Nanobody mutations against a DUF2007 domain-containing protein

The target is a DUF2007 domain-containing protein from Bacteroidota.

Target sequence: MGIRNSLKTVFVSTFIHEVHLARTKLASKGIDSFIVDENLNSIIGTAFIEGYKLNVDSADFEQARTILSLYKT

Starting nanobody, numbered sequentially along the chain like the target: QVQLVESGGGLVQAGDSLRLSCAASGRTDGITNMAWFRQAPGKEREFVAAITWSSGSTYYADSVRGRFTISKDNAKNTVNLRMNSLKSEDTAIYYCAATGIIMSGGYAIQSLYDYWGQGTQVTVSS

Predicted starting complex, target first:
């Protein structure tokens, strides 16, 4: 079965509030995004803390990265 | 697709210096961060140093701070690791890694790096 909704990590931060801010910025531009915490991710079944990841549809990755790059100082 | 090729490894004596280079090729315009990791015999791969491509900001593992210097050459898409005051504990395979993920912290997390070189052996004898 092919990938119908593939996700790709565009941003990572060790601070959850930065990930929420990034999600809000993407939402303001019409891009849906999803926060993934290794401790809350059921896909792997292991609890690793590697930072908080912000994922987008792979089709939105380049646009999302461009938007978030403009907000980083 | 990004390809990374390390060079500069070898056999040196404790106290010596060595410079590793990592050349990036392919679609390098998306790289945001590059790093060096190392794996000693019988140990897990560990972070050594990272550099943020846009700002040139650098980050070091405590075990190498003050002895190693990571730098970049934008014109050649190359990252270097100058290793001074080498110790036998620095013996390892050194890997170059790169990512396109925008990072605010987490530079030592190897799962965030998408592209890896084959590694270059550094051996420090007494």
């Amino acid at each position: 079965m092919g990938i119908r909704n593939s996700l790709k990590t565009v941003f990572v931060s060790t601070f959850i509030h930065e990930v929420h801010l990034a999600r809000t910025k993407l939402a303001s531009k019409g891009i849906d995004s999803f926060i993934v915490d290794e401790n809350l991710n059921s896909i792997i079944g292991t609890a690793f803390i590697e930072g908080y990841k912000l994922n987008v549809d792979s089709a939105d990755f380049e646009q999302a990265r461009t938007i978030l790059s403009l907000y980083k100082t | 697709q990004v390809q990374l090729v390390e060079s500069g490894g070898g056999l040196v004596q404790a106290g010596d210096s060595l410079r590793l280079s990592c050349a990036a090729s392919g679609r390098t315009d998306g790289i945001t961060n590059m790093a060096w990791f190392r794996q000693a015999p019988g140990k897990e791969r560990e972070f050594v140093a990272a550099i943020t491509w846009s700002s040139g900001s650098t980050y070091y593992a405590d075990s190498v701070r003050g002895r190693f210097t990571i730098s970049k050459d934008n014109a050649k898409n190359t990252v270097n690791l100058r290793m001074n005051s080498l110790k036998s504990e620095d013996t390892a395979i050194y890997y170059c890694a790169a990512t396109g993920i925008i990072m605010s912290g987490g530079y030592a997390i190897q799962s965030l790096y998408d592209y890896w070189g084959q590694g270059t052996q550094v051996t420090v004898s007494s």

All structures and binding changes here are computed predictions, and none has been confirmed by measurement.

1. Under S111N, predicted binding to the target is essentially unaffected. Neither serine nor asparagine makes a lasting target contact at this position in the binder's CDR3 loop, so exchanging one small polar side chain for another probably has little to act on. The starting design remains the parent sequence.

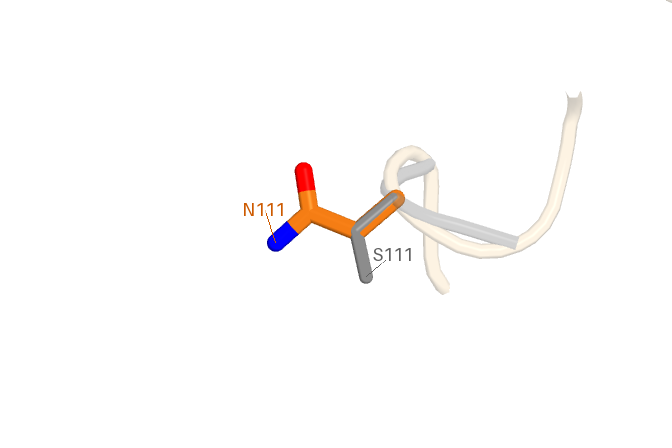
S111N, with no target residue near enough to draw; close-ups show the old side chain in gray, the new one in orange and target residues in blue. Only one of the repeated predictions is pictured each time, with dashes for its possible hydrogen bonds; the description keeps to bonds found in a majority of the models.

2. G105F is expected to come out behind the parent sequence. This CDR3 glycine only grazes target V12 and T14, whereas phenylalanine lies against V12, S13, T14, L40, I49 and G51. The binder shifts, however. Its S104 loses hydrogen bonds to target E18 and the T14 backbone, and its L112 leaves V12. New bonds from S104 to target S13 and the V12 backbone, plus contact between binder I109 and target L40, apparently fail to compensate. Added contact can be a poor trade if it displaces the neighbors.

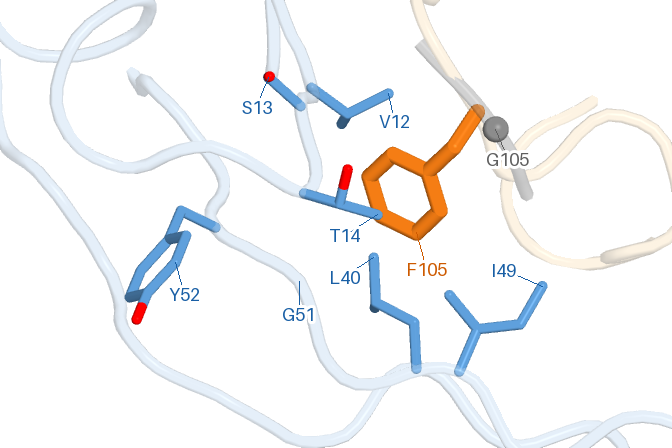
G105F with the old binder overlaid on the new pose, beside target V12, S13, T14, L40, I49 and G51.

3. For S104T, the computed binding verdict is unfavorable. In the parent sequence, this CDR3 serine rests against target F11 and S13, forms backbone hydrogen bonds with V12 and T14, and hydrogen-bonds to E18 on a helix. Threonine stays bonded to V12 and adds a bond to S13, while binder L112 picks up target K53, but the links to F11, T14 and E18 disappear. The extra methyl group likely keeps the residue from sitting as serine does.

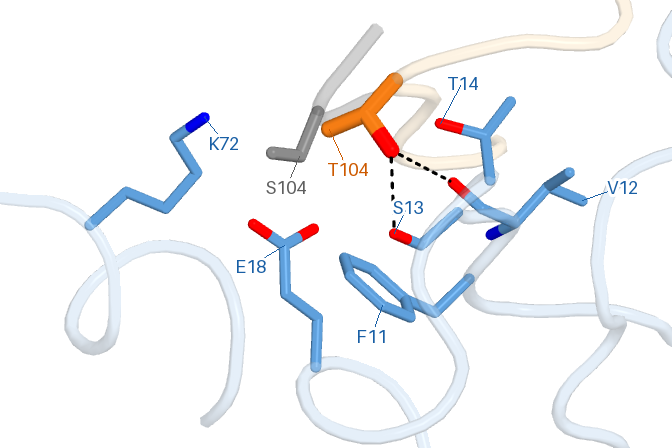
S104T among target F11, V12, S13, T14 and E18.

4. For the binder carrying I101Y, predicted association is strongly disfavored relative to the parent sequence. This CDR3 isoleucine lies across T9, F11 and V12 on a target strand. With tyrosine, no reliable binding arrangement emerges, so there are no new contacts to interpret. A long aromatic side chain plausibly fits badly in a space suited to a compact, branched one.

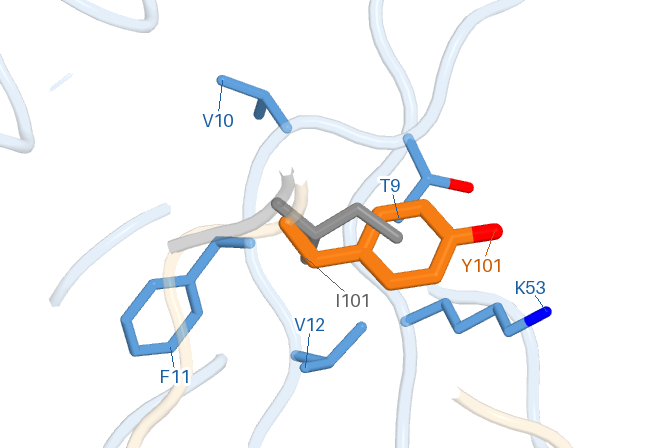
I101Y near target T9, V10, F11, V12 and K53.

5. M103Y is predicted to impair binding severely. The CDR3 methionine makes only glancing contact with target V12 and K72, yet the tyrosine variant cannot be placed on the target with confidence. Those few contacts do not explain the loss. One possibility is that a rigid ring disturbs the flanking binder residues, I102 and S104, which both hydrogen-bond to the target backbone.

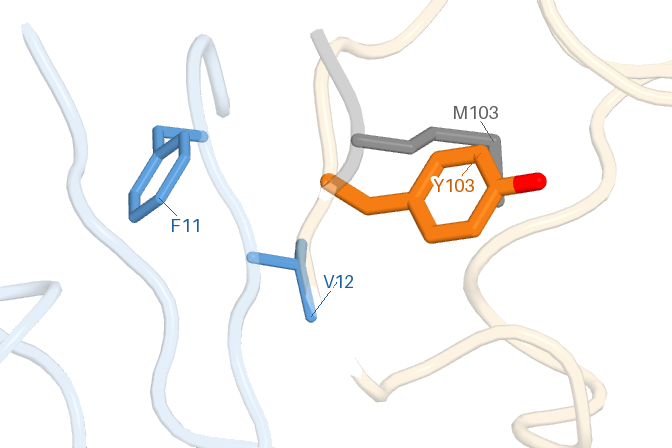
M103Y beside target F11 and V12.

6. The I102M variant's modelled binding underperforms the parent sequence. This CDR3 isoleucine pairs its backbone with target V10 and V12, while its side chain meets F11 and the helix residues R65, L68 and K72. Methionine keeps all of these and also reaches S69, so the contacts alone do not account for the drop. Isoleucine branches at its beta carbon and favors extended backbones, which may support the strand pairing better than flexible methionine does.

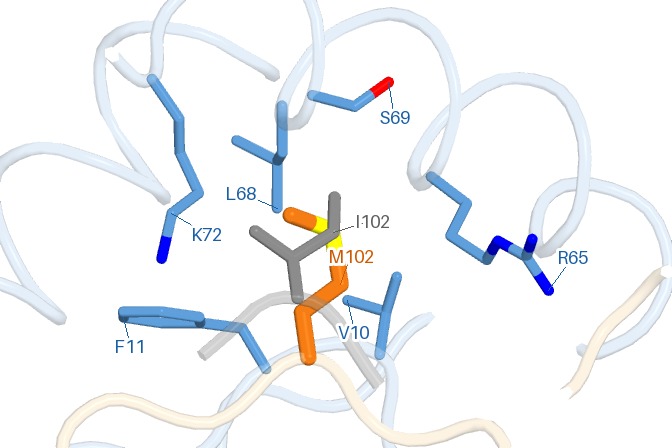
I102M with target V10, F11, R65, L68, S69 and K72.

7. Under I109R, predicted binding is better. Isoleucine at this CDR3 position simply leans on target E50, a hydrophobic group against an acidic residue. Arginine keeps that contact, hydrogen-bonds to the E50 backbone and forms a salt bridge with target E38. It also comes close to the positive charge of target K53, but matching the acidic patch seems to outweigh any repulsion. I109R becomes part of the parent sequence.

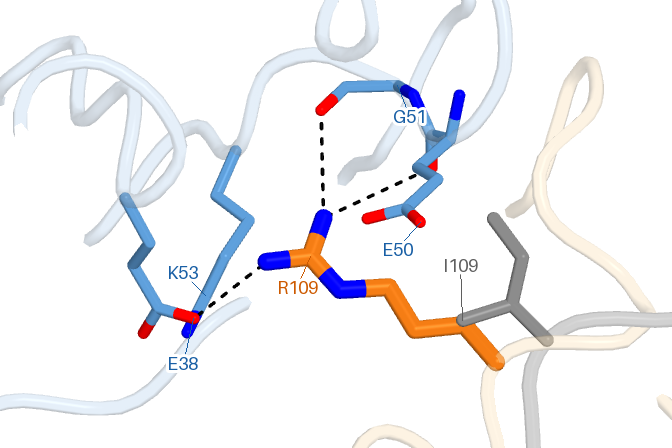
I109R with target E38, E50, G51 and K53.

8. D114Q should, by the prediction, fall far behind the updated parent sequence. The aspartate, late in CDR3, only brushes target K8, and glutamine leaves the complex without a dependable model. So light a contact does not explain the result. The negative charge may help near K8, or the aspartate may hold the loop in shape.

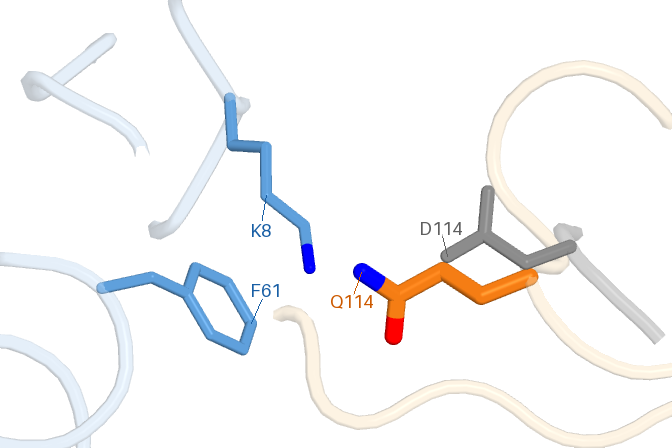
D114Q near target K8 and F61.

9. Looking at L112G, the computed verdict is strongly unfavorable. This CDR3 leucine rests on target V12, and without its side chain the binder finds no convincing position. Glycine both removes a hydrophobic contact and loosens the backbone, and either could matter.

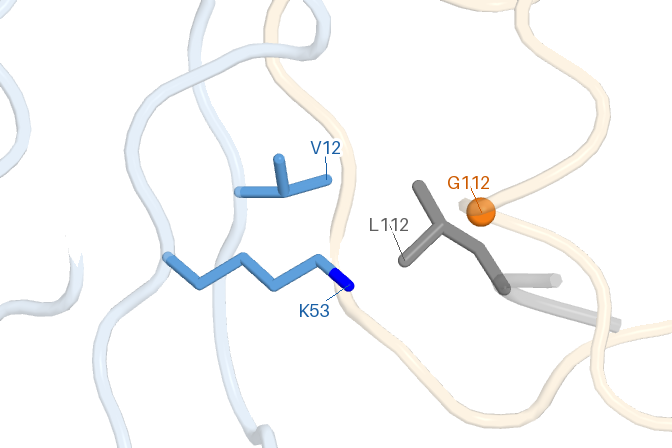
L112G beside target V12 and K53.

10. With L112A, association is also predicted to be heavily disfavored, and the binding arrangement is again uncertain. Alanine restrains the backbone more than glycine but offers only a methyl group where leucine reaches target V12. That points to lost side-chain bulk, more than added flexibility, as the likely problem in both variants.

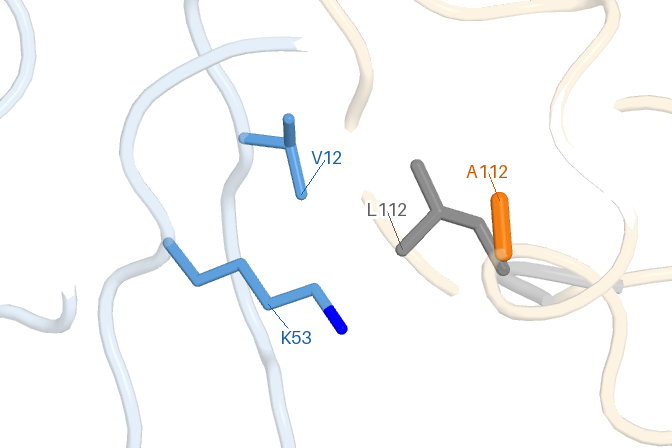
L112A beside target V12 and K53.

11. M103L appears to have little effect on predicted binding. Leucine settles against target V12, which methionine only skims, and binder S104 gains contact with target F11. Meanwhile, binder I101 loses its contact with V12, so the changes may cancel. The position seems to accept an aliphatic replacement far more readily than tyrosine. The parent sequence keeps methionine.

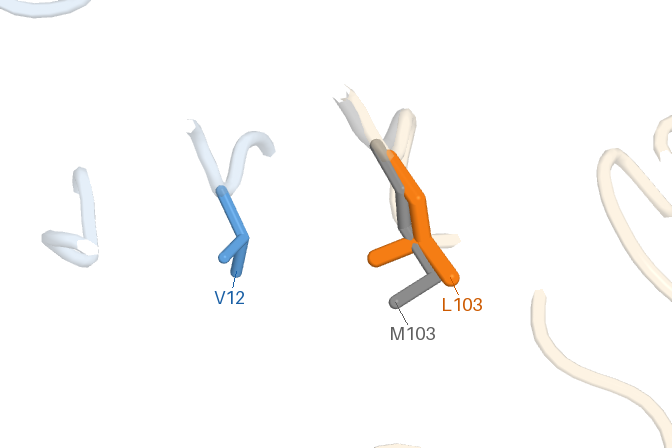
M103L next to target V12.

12. The I101E variant's computed binding falls far short of the parent sequence, and no trustworthy complex is obtained. Glutamate puts a charge where isoleucine covers target T9, F11 and V12. Shielding a carboxylate from water against that largely nonpolar surface would be costly, which may add to a poor fit in shape.

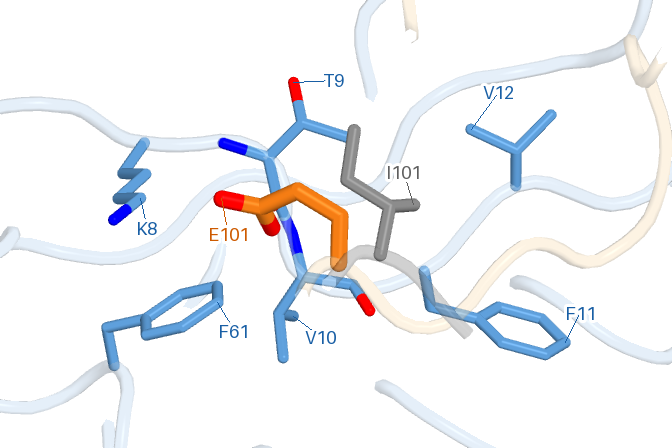
The I101E variant overlaid on the earlier design's pose, near target K8, T9, V10, F11, V12 and F61.

13. Under I102R, predicted binding is much worse, with no well-defined placement on the target. In the current parent sequence, isoleucine sits among target F11, R65, L68 and S69 while its backbone pairs with V10 and V12. Like methionine, arginine lacks beta-branching. It also brings a positive charge toward target R65 and a hydrophobic patch, which could explain why it fares worse.

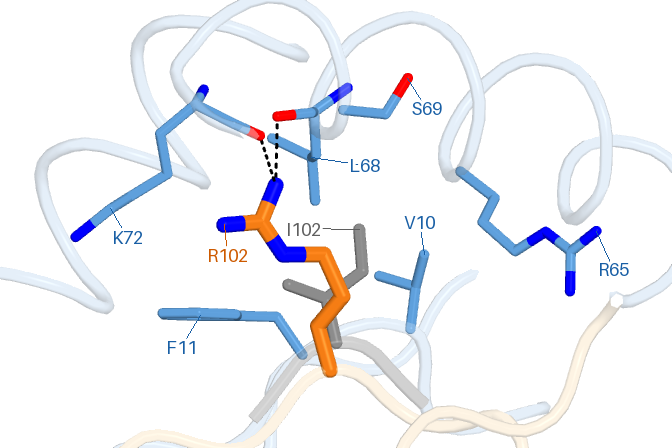
I102R with target V10, F11, R65, L68, S69 and K72.

14. G100Q is expected to come out about level with the parent sequence. This CDR3 glycine is only just within reach of F61 and R65 on the target helix. Glutamine makes firmer contact with F61, so there seems to be room for a side chain, but the contact brings no clear benefit. The mutation is not kept.

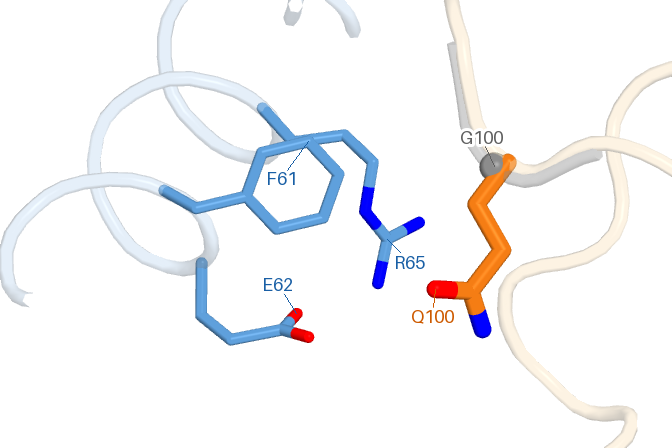
G100Q near target F61, E62 and R65.

15. For I101L, the modelled verdict is sharply unfavorable. Leucine matches isoleucine in size and is similarly hydrophobic, yet the fit against target T9, F11 and V12 gives way to an unresolved binding mode. Taken with tyrosine and glutamate, this suggests that the position needs isoleucine's particular shape or strand preference. None of the three replacements is beta-branched.

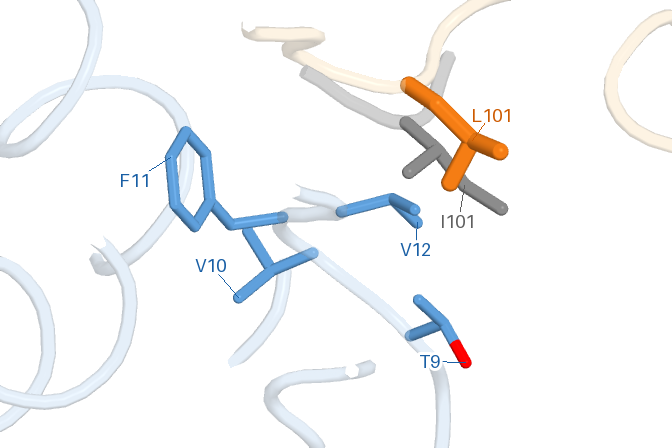
I101L with target T9, V10, F11 and V12.

16. For the binder carrying L112R, predicted association is far weaker than for the parent sequence. Arginine replaces the leucine on target V12 with a long, charged side chain, and no credible complex results. Since glycine and alanine also fare badly, the position probably needs both bulk and nonpolar character. The benefit of arginine at binder position 109 does not extend to this site.

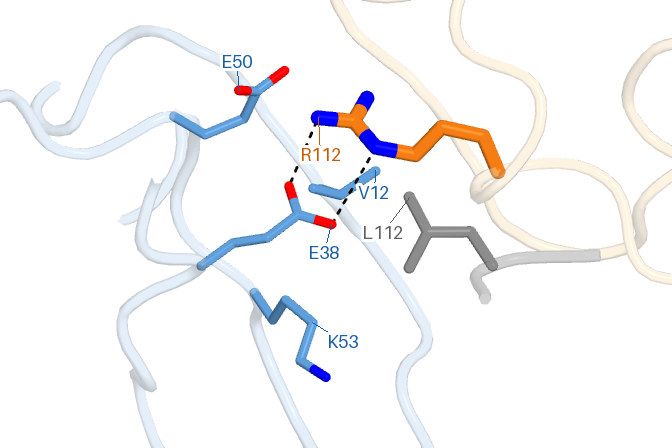
L112R near target V12, E38, E50 and K53.

17. G106L is predicted to improve binding greatly. The CDR3 glycine makes only marginal contact with target T14, I49 and E50, whereas leucine nestles against V12, T14, E50 and G51. Binder M103 gains contact with target V12, binder S104 with F11, and binder R109 no longer sits close to target K53. Leucine seems to fill an open space while preserving the S104 hydrogen bonds that G105F disrupts. The mutation is carried forward.

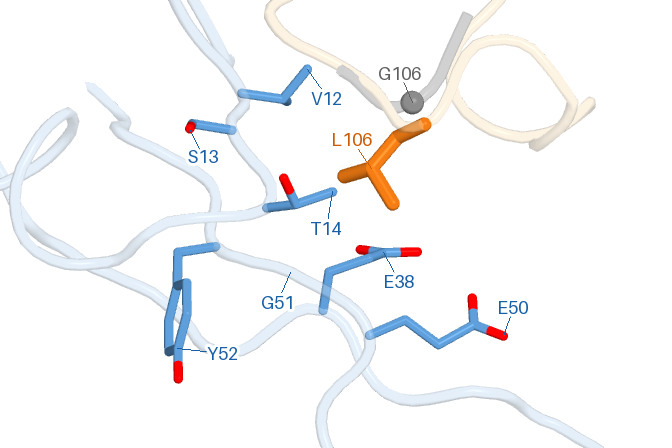
G106L among target V12, S13, T14, E38, E50 and G51.

The best design overall combines I109R and G106L. Its predicted binding is far better than that of the starting nanobody, and its interface is modelled with confidence.

Final sequence: QVQLVESGGGLVQAGDSLRLSCAASGRTDGITNMAWFRQAPGKEREFVAAITWSSGSTYYADSVRGRFTISKDNAKNTVNLRMNSLKSEDTAIYYCAATGIIMSGLYARQSLYDYWGQGTQVTVSS

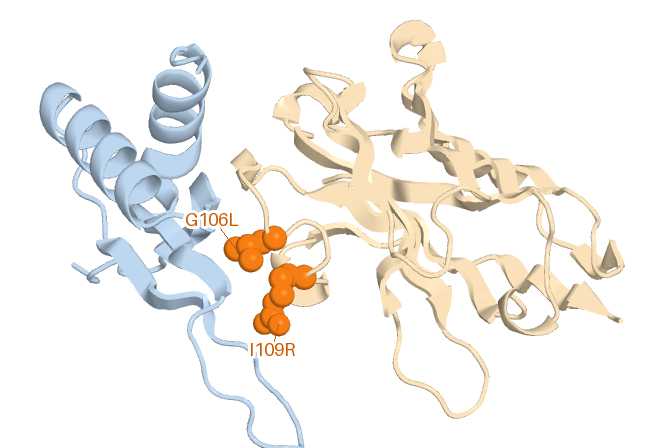
The final complex, with the target in pale blue, the binder in pale orange and the side chains that differ from the start as orange spheres.

The predictions favor a binder whose CDR3 runs along the target's T9 to T14 segment, with backbone hydrogen bonds from binder I102 to V10 and V12, and from binder S104 to V12 and T14. They favor beta-branched isoleucine at 101 and 102, and a small serine at 104 that reaches target E18. Target V12 is the hydrophobic center, contacted by binder I101, M103, L106 and L112. Leucine suits both 106 and 112, while arginine at 109 forms salt bridges with target E38 and E50 in the final model. Outside CDR3, the backbone of binder G30 in CDR1 hydrogen-bonds to target R65.

The same predictions argue against aromatic rings at binder positions 101, 103 and 105, charges at 101, 102 and 112, and a smaller side chain at 112. Even the conservative I101L, I102M and S104T are disfavored, and D114 is best kept despite its slight contact. G100Q, M103L and S111N are tolerated but offer no clear predicted gain.